The target was a phage tail assembly chaperone from Pseudochrobactrum, or possibly one domain of it: MIPEAGHHLWGWFWQLSNVRASTKQPISYPDIDSWARITGTPVTPEECSIIIAMDAMFRKTLEEEIAANSARAEARQKQGSKSHGR

The starting design was a minibinder of 94 residues: MNDFEFKVEMKLGKRIVEFLLKNGSSSDSIVYQARGAVKQLLPEVLKSPSKEKIEYLIELVEFTLEKAKDADKNSEDYKALKAMLEIAKELRDQ

The two are predicted to dock like this:
């Protein structure tokens, strides 16, 4: 039962995410509805809620990684004053 | 896919597994979702291997299999995860 509800969710999430203007805008129910109708994808209400949760996790992960990447660049810059290709 | 995007997707995959665990999803559902993540990521690792990408992929699969102990080991999704794990380990050992 549950495995069928989870089928292809990863691919569907990325289809929705790749067409939005900005990852700072959450995927919405109208986004999913329009996408499902256009692509002929039979999405259930449970699958919609999981896609929304996946998007929230993605946006949080992205923000955290951007912050971590900036911190690493700052640390490297502080050390990189004496670093060169070896 | 660049290394930054790959890292975000790897962390997302692990967080989805954690989310499903907290919400009481079955081991089979967890394996299914992780297989979806790895299926998208493994070709990117094969195209442009790096130690970091290979280790992240191994970590994701091993984390999933540890958390989903009760999964059906005969399912296609479980077998696919095991196969992809072996591929990643071979790449690491080269």
């Amino acid at each position: 039962m549950i495995p069928e509800a989870g089928h292809h969710l990863w691919g569907w999430f990325w289809q929705l995410s790749n067409v939005r203007a900005s990852t700072k805008q959450p995927i919405s129910y109208p986004d999913i509805d329009s996408w499902a109708r256009i692509t002929g994808t039979p999405v259930t209400p449970e699958e919609c809620s999981i896609i929304i949760a996946m998007d929230a996790m993605f946006r949080k992960t992205l923000e955290e990684e951007i912050a971590a990447n900036s911190a690493r660049a700052e640390a490297r810059q502080k050390q990189g004053s004496k670093s060169h290709g070896r | 896919m660049n290394d930054f995007e790959f890292k975000v997707e790897m962390k997302l995959g692990k967080r989805i597994v954690e989310f499903l665990l907290k919400n009481g999803s079955s081991s089979d559902s967890i394996v299914y979702q992780a297989r979806g993540a790895v299926k998208q990521l493994l070709p990117e690792v094969l195209k442009s291997p790096s130690k970091e990408k290979i280790e992240y992929l191994i970590e994701l699969v091993e984390f999933t299999l540890e958390k989903a102990k009760d999964a059906d080991k005969n399912s296609e999704d479980y077998k696919a995860l095991k196969a992809m794990l072996e591929i990643a380990k071979e790449l690491r050992d080269q």

The site on the target was largely helical and hydrophobic. It took in Trp10, Phe13 and Trp14, together with a stretch running through Ile50, Ala53, Met54, Met57, Phe58 and Leu62. Thr61, Glu64 and Glu65 formed a polar edge, and a loop from Glu4 to His8 preceded the tryptophans. The binder laid its first helix along this surface, while its second helix approached the tryptophans. All structures and outcomes described here were computed, and none was measured in the laboratory.

The first step put tyrosine in place of Lys7 and arginine in place of Glu9, both in the binder's first helix, and computed binding went up sharply. Lys7 had formed a salt bridge with the target's Glu65 while lying near the like-charged Arg72; the tyrosine made no lasting contact. Glu9 had touched only the target's Trp14, whereas arginine reached Trp10 as well. Its long chain and flat, positive tip suit aromatic rings, which may explain the gain, although the two changes were not separated. Both were carried forward.

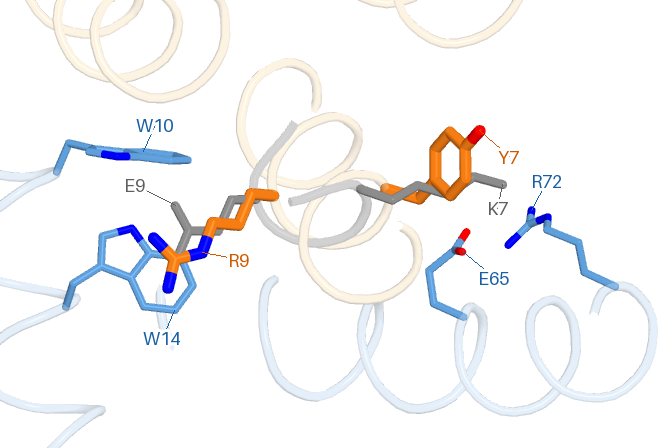
Tyrosine in place of Lys7 and arginine in place of Glu9 with the target's Trp10, Trp14, Glu65 and Arg72; old side chains are gray, new ones orange and target residues blue. In every panel, a dashed line is a polar contact in that particular model; the description keeps to bonds found in a majority of the models.

With leucine in place of Ile16, further along the first helix, the modelled interface improved, and the change was kept. Isoleucine had rested against the target's Trp10 and Met54, but leucine touched only Met54, so the contacts did not explain the gain. Leucine's greater ease in a helix may have contributed.

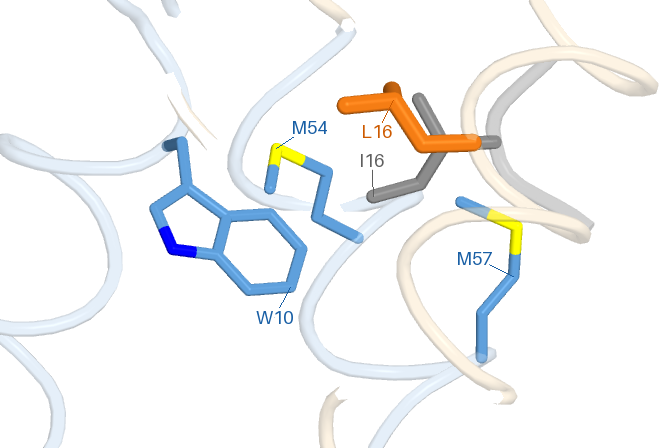
Leucine in place of Ile16, with the target's Trp10, Met54 and Met57.

Next came lysine in place of Tyr7 and tyrosine in place of Phe19, a pair that scored above the best design so far and was adopted. The restored lysine regained its salt bridge to the target's Glu65, along with its proximity to Arg72. Tyr19 covered the target's Ile50, Ala53 and Met57 just as phenylalanine had. The recovered charge pair was a plausible source of the gain, but the added hydroxyl could also have mattered.

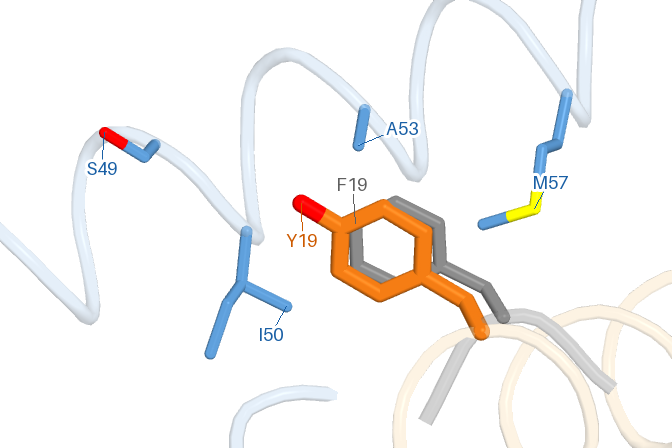
Tyrosine in place of Phe19, with the target's Ser49, Ile50, Ala53 and Met57.

Glutamine in place of Arg9, together with phenylalanine in place of Leu12, left computed binding about level, and neither was retained. Glutamine still lay against both target tryptophans. Leu12 had occupied the middle of the site, among the target's Trp10, Phe13, Trp14, Met57 and Phe58, and the larger ring kept those neighbours and added Met54. The patch seemed able to accept an aromatic residue, though a gain at one position might have hidden a loss at the other.

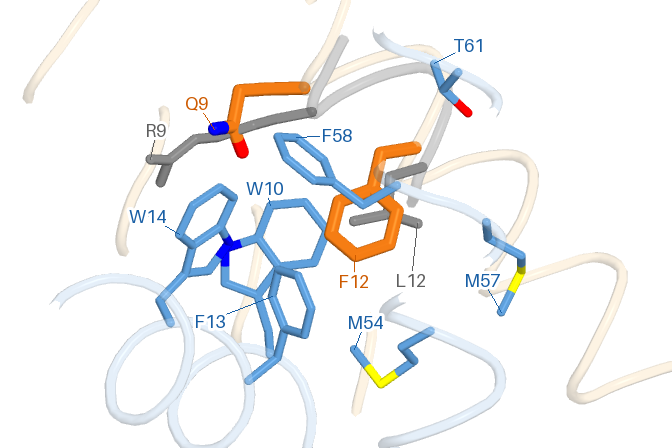
Phenylalanine in place of Leu12 and glutamine in place of Arg9, with the target's Trp10, Phe13, Trp14, Met54, Met57 and Phe58.

Lysine in place of Asn23 in the first helix and aspartate in place of Gln40 in the second were together predicted to be harmful, and were dropped. Asn23 had made no persistent contact, while lysine formed a salt bridge with the target's Glu46 and touched Ile50. Aspartate preserved the glutamine's hydrogen bond and packing with the target's Trp10. These contacts gave no reason for the decline; one possibility was the cost of shielding a carboxylate from water beside the tryptophan.

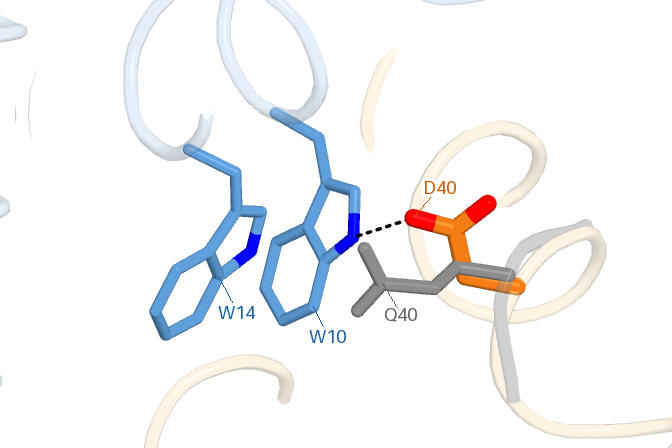
Aspartate in place of Gln40, with the target's Trp10 and Trp14.

The following step placed serine in place of both Lys39 and Pro43 in the second helix, which was predicted to be harmless but no advance. Neither position engaged the target consistently before or after, which probably explained the indifference. The best design so far stayed as it was.

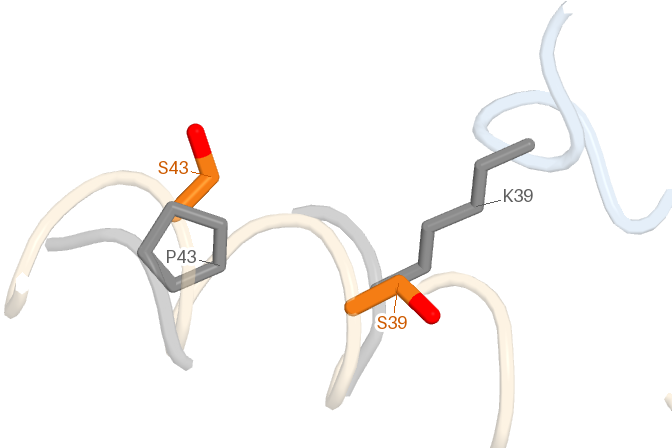
Serine in place of Lys39 and Pro43, with no target residue near enough to be drawn.

When the second helix received phenylalanine in place of Ala37 and valine in place of Leu41, the modelled interface deteriorated severely, and both were discarded. The ring met the target's Trp10, as alanine had, while valine lost the leucine's faint contact with it. Nearby, the binder's Gln40 switched its hydrogen bond from Trp10 to Trp14, Arg9 left Trp10, and Leu12 left the target's Phe13. This rearrangement suggested crowding by the ring, although the valine could have shared the blame.

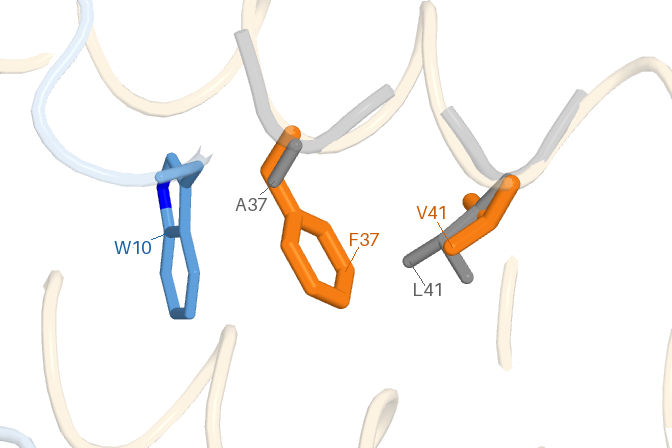
Phenylalanine in place of Ala37 and valine in place of Leu41, with the target's Trp10.

Isoleucine in place of Leu16 and arginine in place of Tyr32 scored about the same as the best design so far and were not taken up. Isoleucine recovered its contact with the target's Trp10. From the second helix, Tyr32 had hydrogen-bonded to the backbone of the target's Glu4, Ala5 and His7 and lain against that loop. Arginine bonded to the backbone of Gly6 instead and stayed against His7 and His8, while the binder's Ser29 gained a bond to the Ala5 backbone. The loop apparently offered more than one workable arrangement.

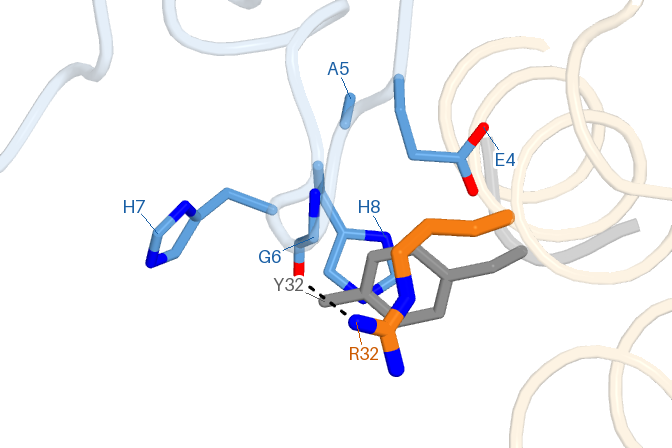
Arginine in place of Tyr32, with the target's loop from Glu4 to His8.

Computed binding fell steeply with asparagine in place of Val8, and the change was rejected. From the first helix, valine had nestled against the target's Phe58, Leu62 and Glu65, of which asparagine retained only Leu62. The binder's Phe4 also lost touch with the target's Asn69, and Lys11 no longer packed against Glu65. A polar amide was probably a poor substitute for a hydrocarbon that filled this hydrophobic spot.

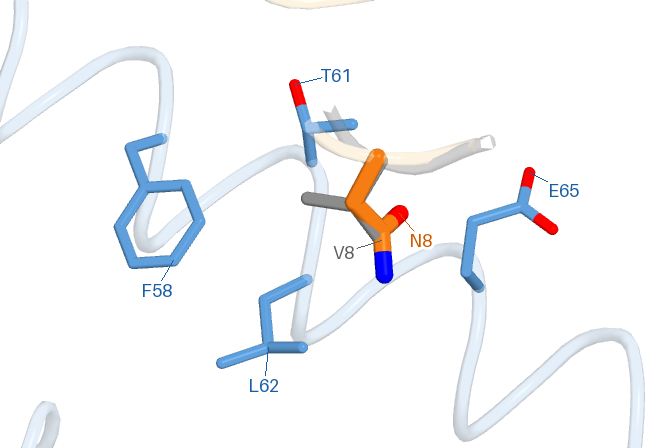
Asparagine in place of Val8, with the target's Phe58, Thr61, Leu62 and Glu65.

A step combining methionine in place of Arg9 with lysine in place of Leu12 scored far below the best design so far and was abandoned. The binder could no longer be placed reliably on the target, so no new contacts could be assigned. Burying a charge among the aromatic rings that had surrounded Leu12 was the likeliest cause, though the methionine was not examined alone.

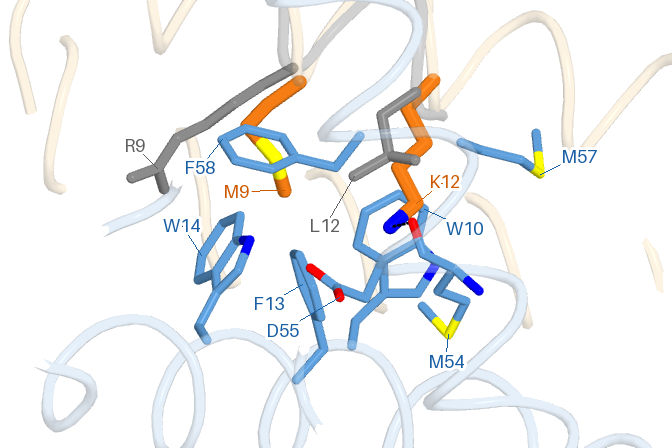
Lysine in place of Leu12 and methionine in place of Arg9, with the target's Trp10, Phe13, Trp14, Met54, Met57 and Phe58.

Valine in place of Leu12, made on its own, was predicted to be harmful, so leucine stayed. The shorter side chain held on to the target's Trp10 and Phe58 and picked up Thr61, but gave up Phe13, Trp14 and Met57. Hydrophobicity alone seemed insufficient here without the reach of leucine or phenylalanine.

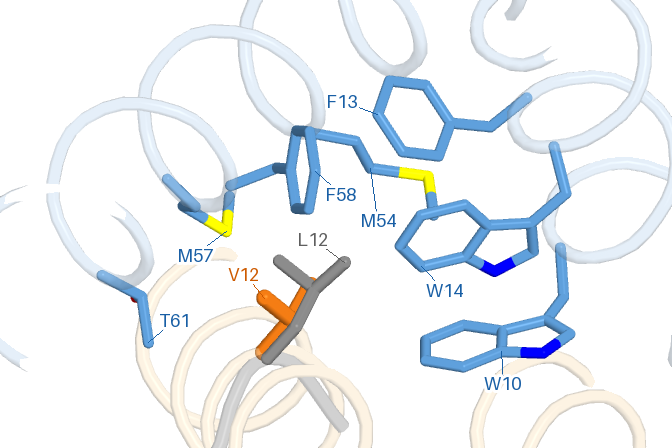
Valine in place of Leu12, with the target's Trp10, Phe13, Trp14, Met57, Phe58 and Thr61.

With alanine in place of Val8 and glutamine in place of Leu20, both in the first helix, computed binding dropped a long way, and neither was kept. Alanine only grazed the target's Phe58, Thr61 and Leu62, and glutamine lost the leucine's hold on the target's Ile50. Hydrophobic packing was thus thinned at two separate places, and either loss could have dominated.

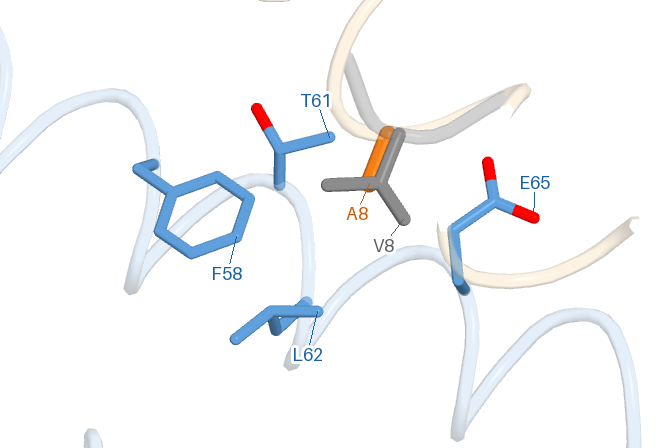
Alanine in place of Val8, with the target's Phe58, Thr61, Leu62 and Glu65.

Histidine in place of Lys7 and isoleucine in place of Leu12 caused a large deterioration of the modelled interface and were set aside. Histidine exchanged the salt bridge to the target's Glu65 for a hydrogen bond. Isoleucine, like valine, touched the target's Thr61 and missed Phe13 and Met57. Branching close to the backbone appeared ill suited to position 12, although the histidine's share of the loss was unknown.

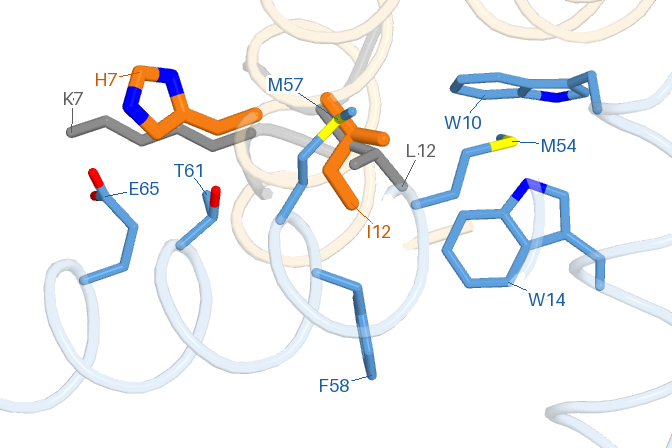
Isoleucine in place of Leu12 and histidine in place of Lys7, with the target's Trp10, Trp14, Met57, Phe58, Thr61 and Glu65.

Methionine in place of Gln40 was predicted to be very harmful, and glutamine was retained. Methionine lay against both target tryptophans but lost the hydrogen bond to Trp10, which now bonded to the backbone of the binder's Gln33. The binder's Arg9 left Trp10, Leu12 left the target's Phe13, and Lys7 lost its salt bridge. Glutamine may have helped set the position of Trp10, though the earlier aspartate showed that keeping the bond did not guarantee a good outcome.

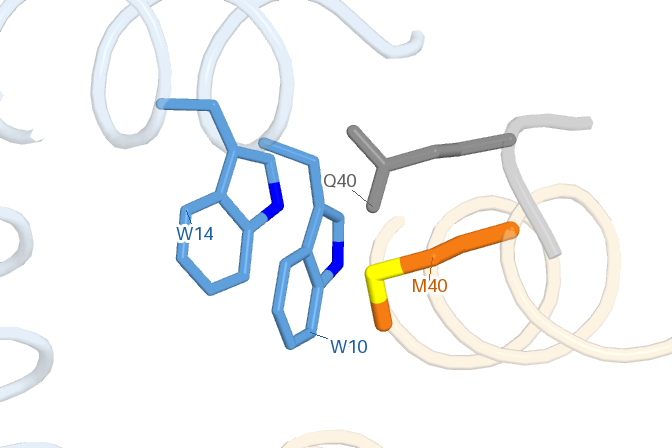
Methionine in place of Gln40, with the target's Trp10 and Trp14.

Arginine in place of both Lys7 and Tyr19 sent computed binding down markedly, and the pair was not adopted. Arg7 reproduced the lysine's contacts, including the salt bridge to the target's Glu65. Arg19, however, touched only the target's Met57, no longer covering Ile50 and Ala53. That pointed to position 19, where a flexible, charged chain had replaced a ring on a hydrophobic surface, without proving it responsible.

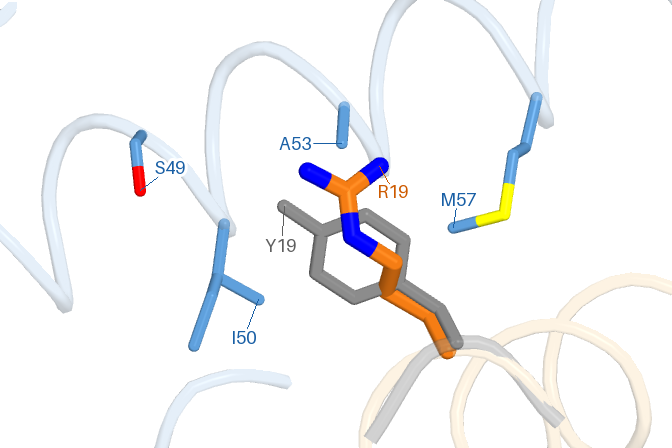
Arginine in place of Tyr19, with the target's Ser49, Ile50, Ala53 and Met57.

The design with tyrosine in place of Phe4, near the start of the first helix, scored below the best design so far and went no further. Phenylalanine had rested on the target's Leu62, Glu65, Ile66 and Asn69, whereas tyrosine merely brushed Glu65 and Asn69. The hydroxyl may have been hard to accommodate, displacing the ring from its hydrophobic partners.

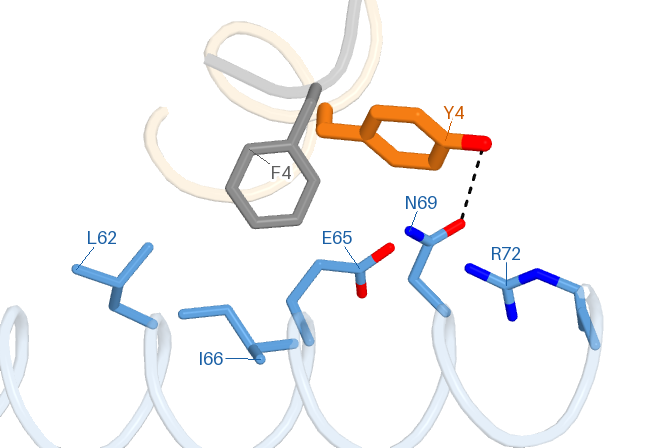
Tyrosine in place of Phe4, with the target's Leu62, Glu65, Ile66, Asn69 and Arg72.

Arginine in place of Leu20 also lowered computed binding and was not kept. It still touched the target's Ile50, but the binder's Tyr19 lost that contact, Leu12 left the target's Phe13, and Gln33 lost its hydrogen bond to the backbone of the target's Leu9. A long, charged residue seemed to unsettle the packing around it.

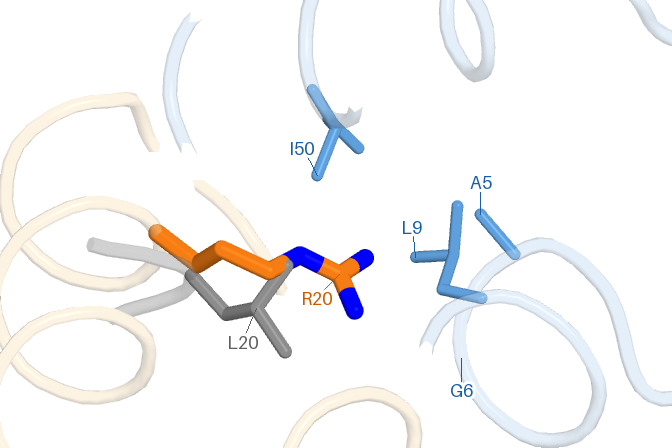
Arginine in place of Leu20, with the target's Ala5, Gly6, Leu9 and Ile50.

Leucine in place of Phe4 with valine in place of Tyr32 left the modelled interface about as good as before, and the best design so far stood. Leucine touched only the target's Glu65, and valine, lacking the tyrosine's hydrogen bonds to the loop, scarcely reached the target's His7. The contacts did not explain why such losses were tolerated. They also cautioned against attributing the result with Tyr4 to lost packing alone.

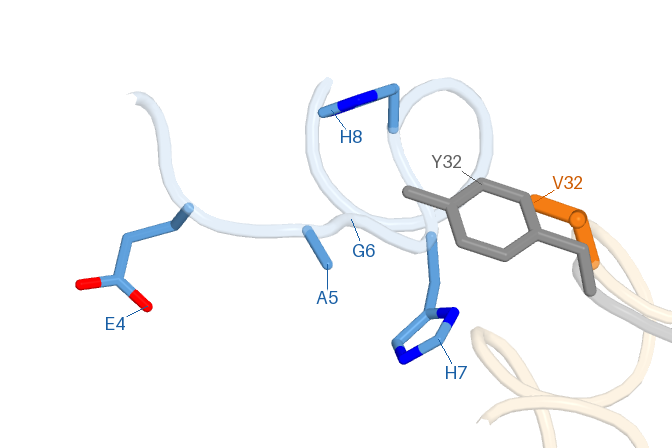
Valine in place of Tyr32, with the target's loop from Glu4 to His8.

The best design overall came from the third step and had arginine in place of Glu9, leucine in place of Ile16 and tyrosine in place of Phe19. It scored far above the starting design, and its interface was predicted with confidence. Its sequence was: MNDFEFKVRMKLGKRLVEYLLKNGSSSDSIVYQARGAVKQLLPEVLKSPSKEKIEYLIELVEFTLEKAKDADKNSEDYKALKAMLEIAKELRDQ

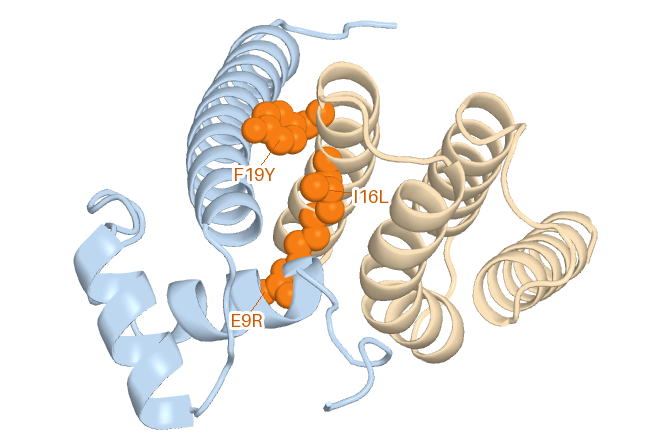
The final complex, with the target in pale blue, the binder in pale orange and the side chains that differ from the start as orange spheres.

Overall, the predictions favored a hydrophobic face on the binder's first helix. Its clearest anchors were Val8, against the target's Phe58 and Leu62, and Leu12, among the target's aromatic rings, with Leu16, an aromatic residue at 19 and Leu20 extending the face over the target's Met54, Met57 and Ile50. At the tryptophans, the favored combination was Arg9, a small Ala37 and the neutral, hydrogen-bonding Gln40. The binder's Lys7, Lys11 and Arg15 complemented the target's Glu64 and Glu65, though the latter two binder residues were never varied. Binder positions 32, 39 and 43 appeared more permissive, and position 4 accepted leucine in one pairing but not tyrosine. The predictions argued against polar or charged residues on the hydrophobic face, valine or isoleucine at 12 and methionine at 40, and, less certainly because they came with other changes, against alanine at 8, bulk at 37 and an acid at 40.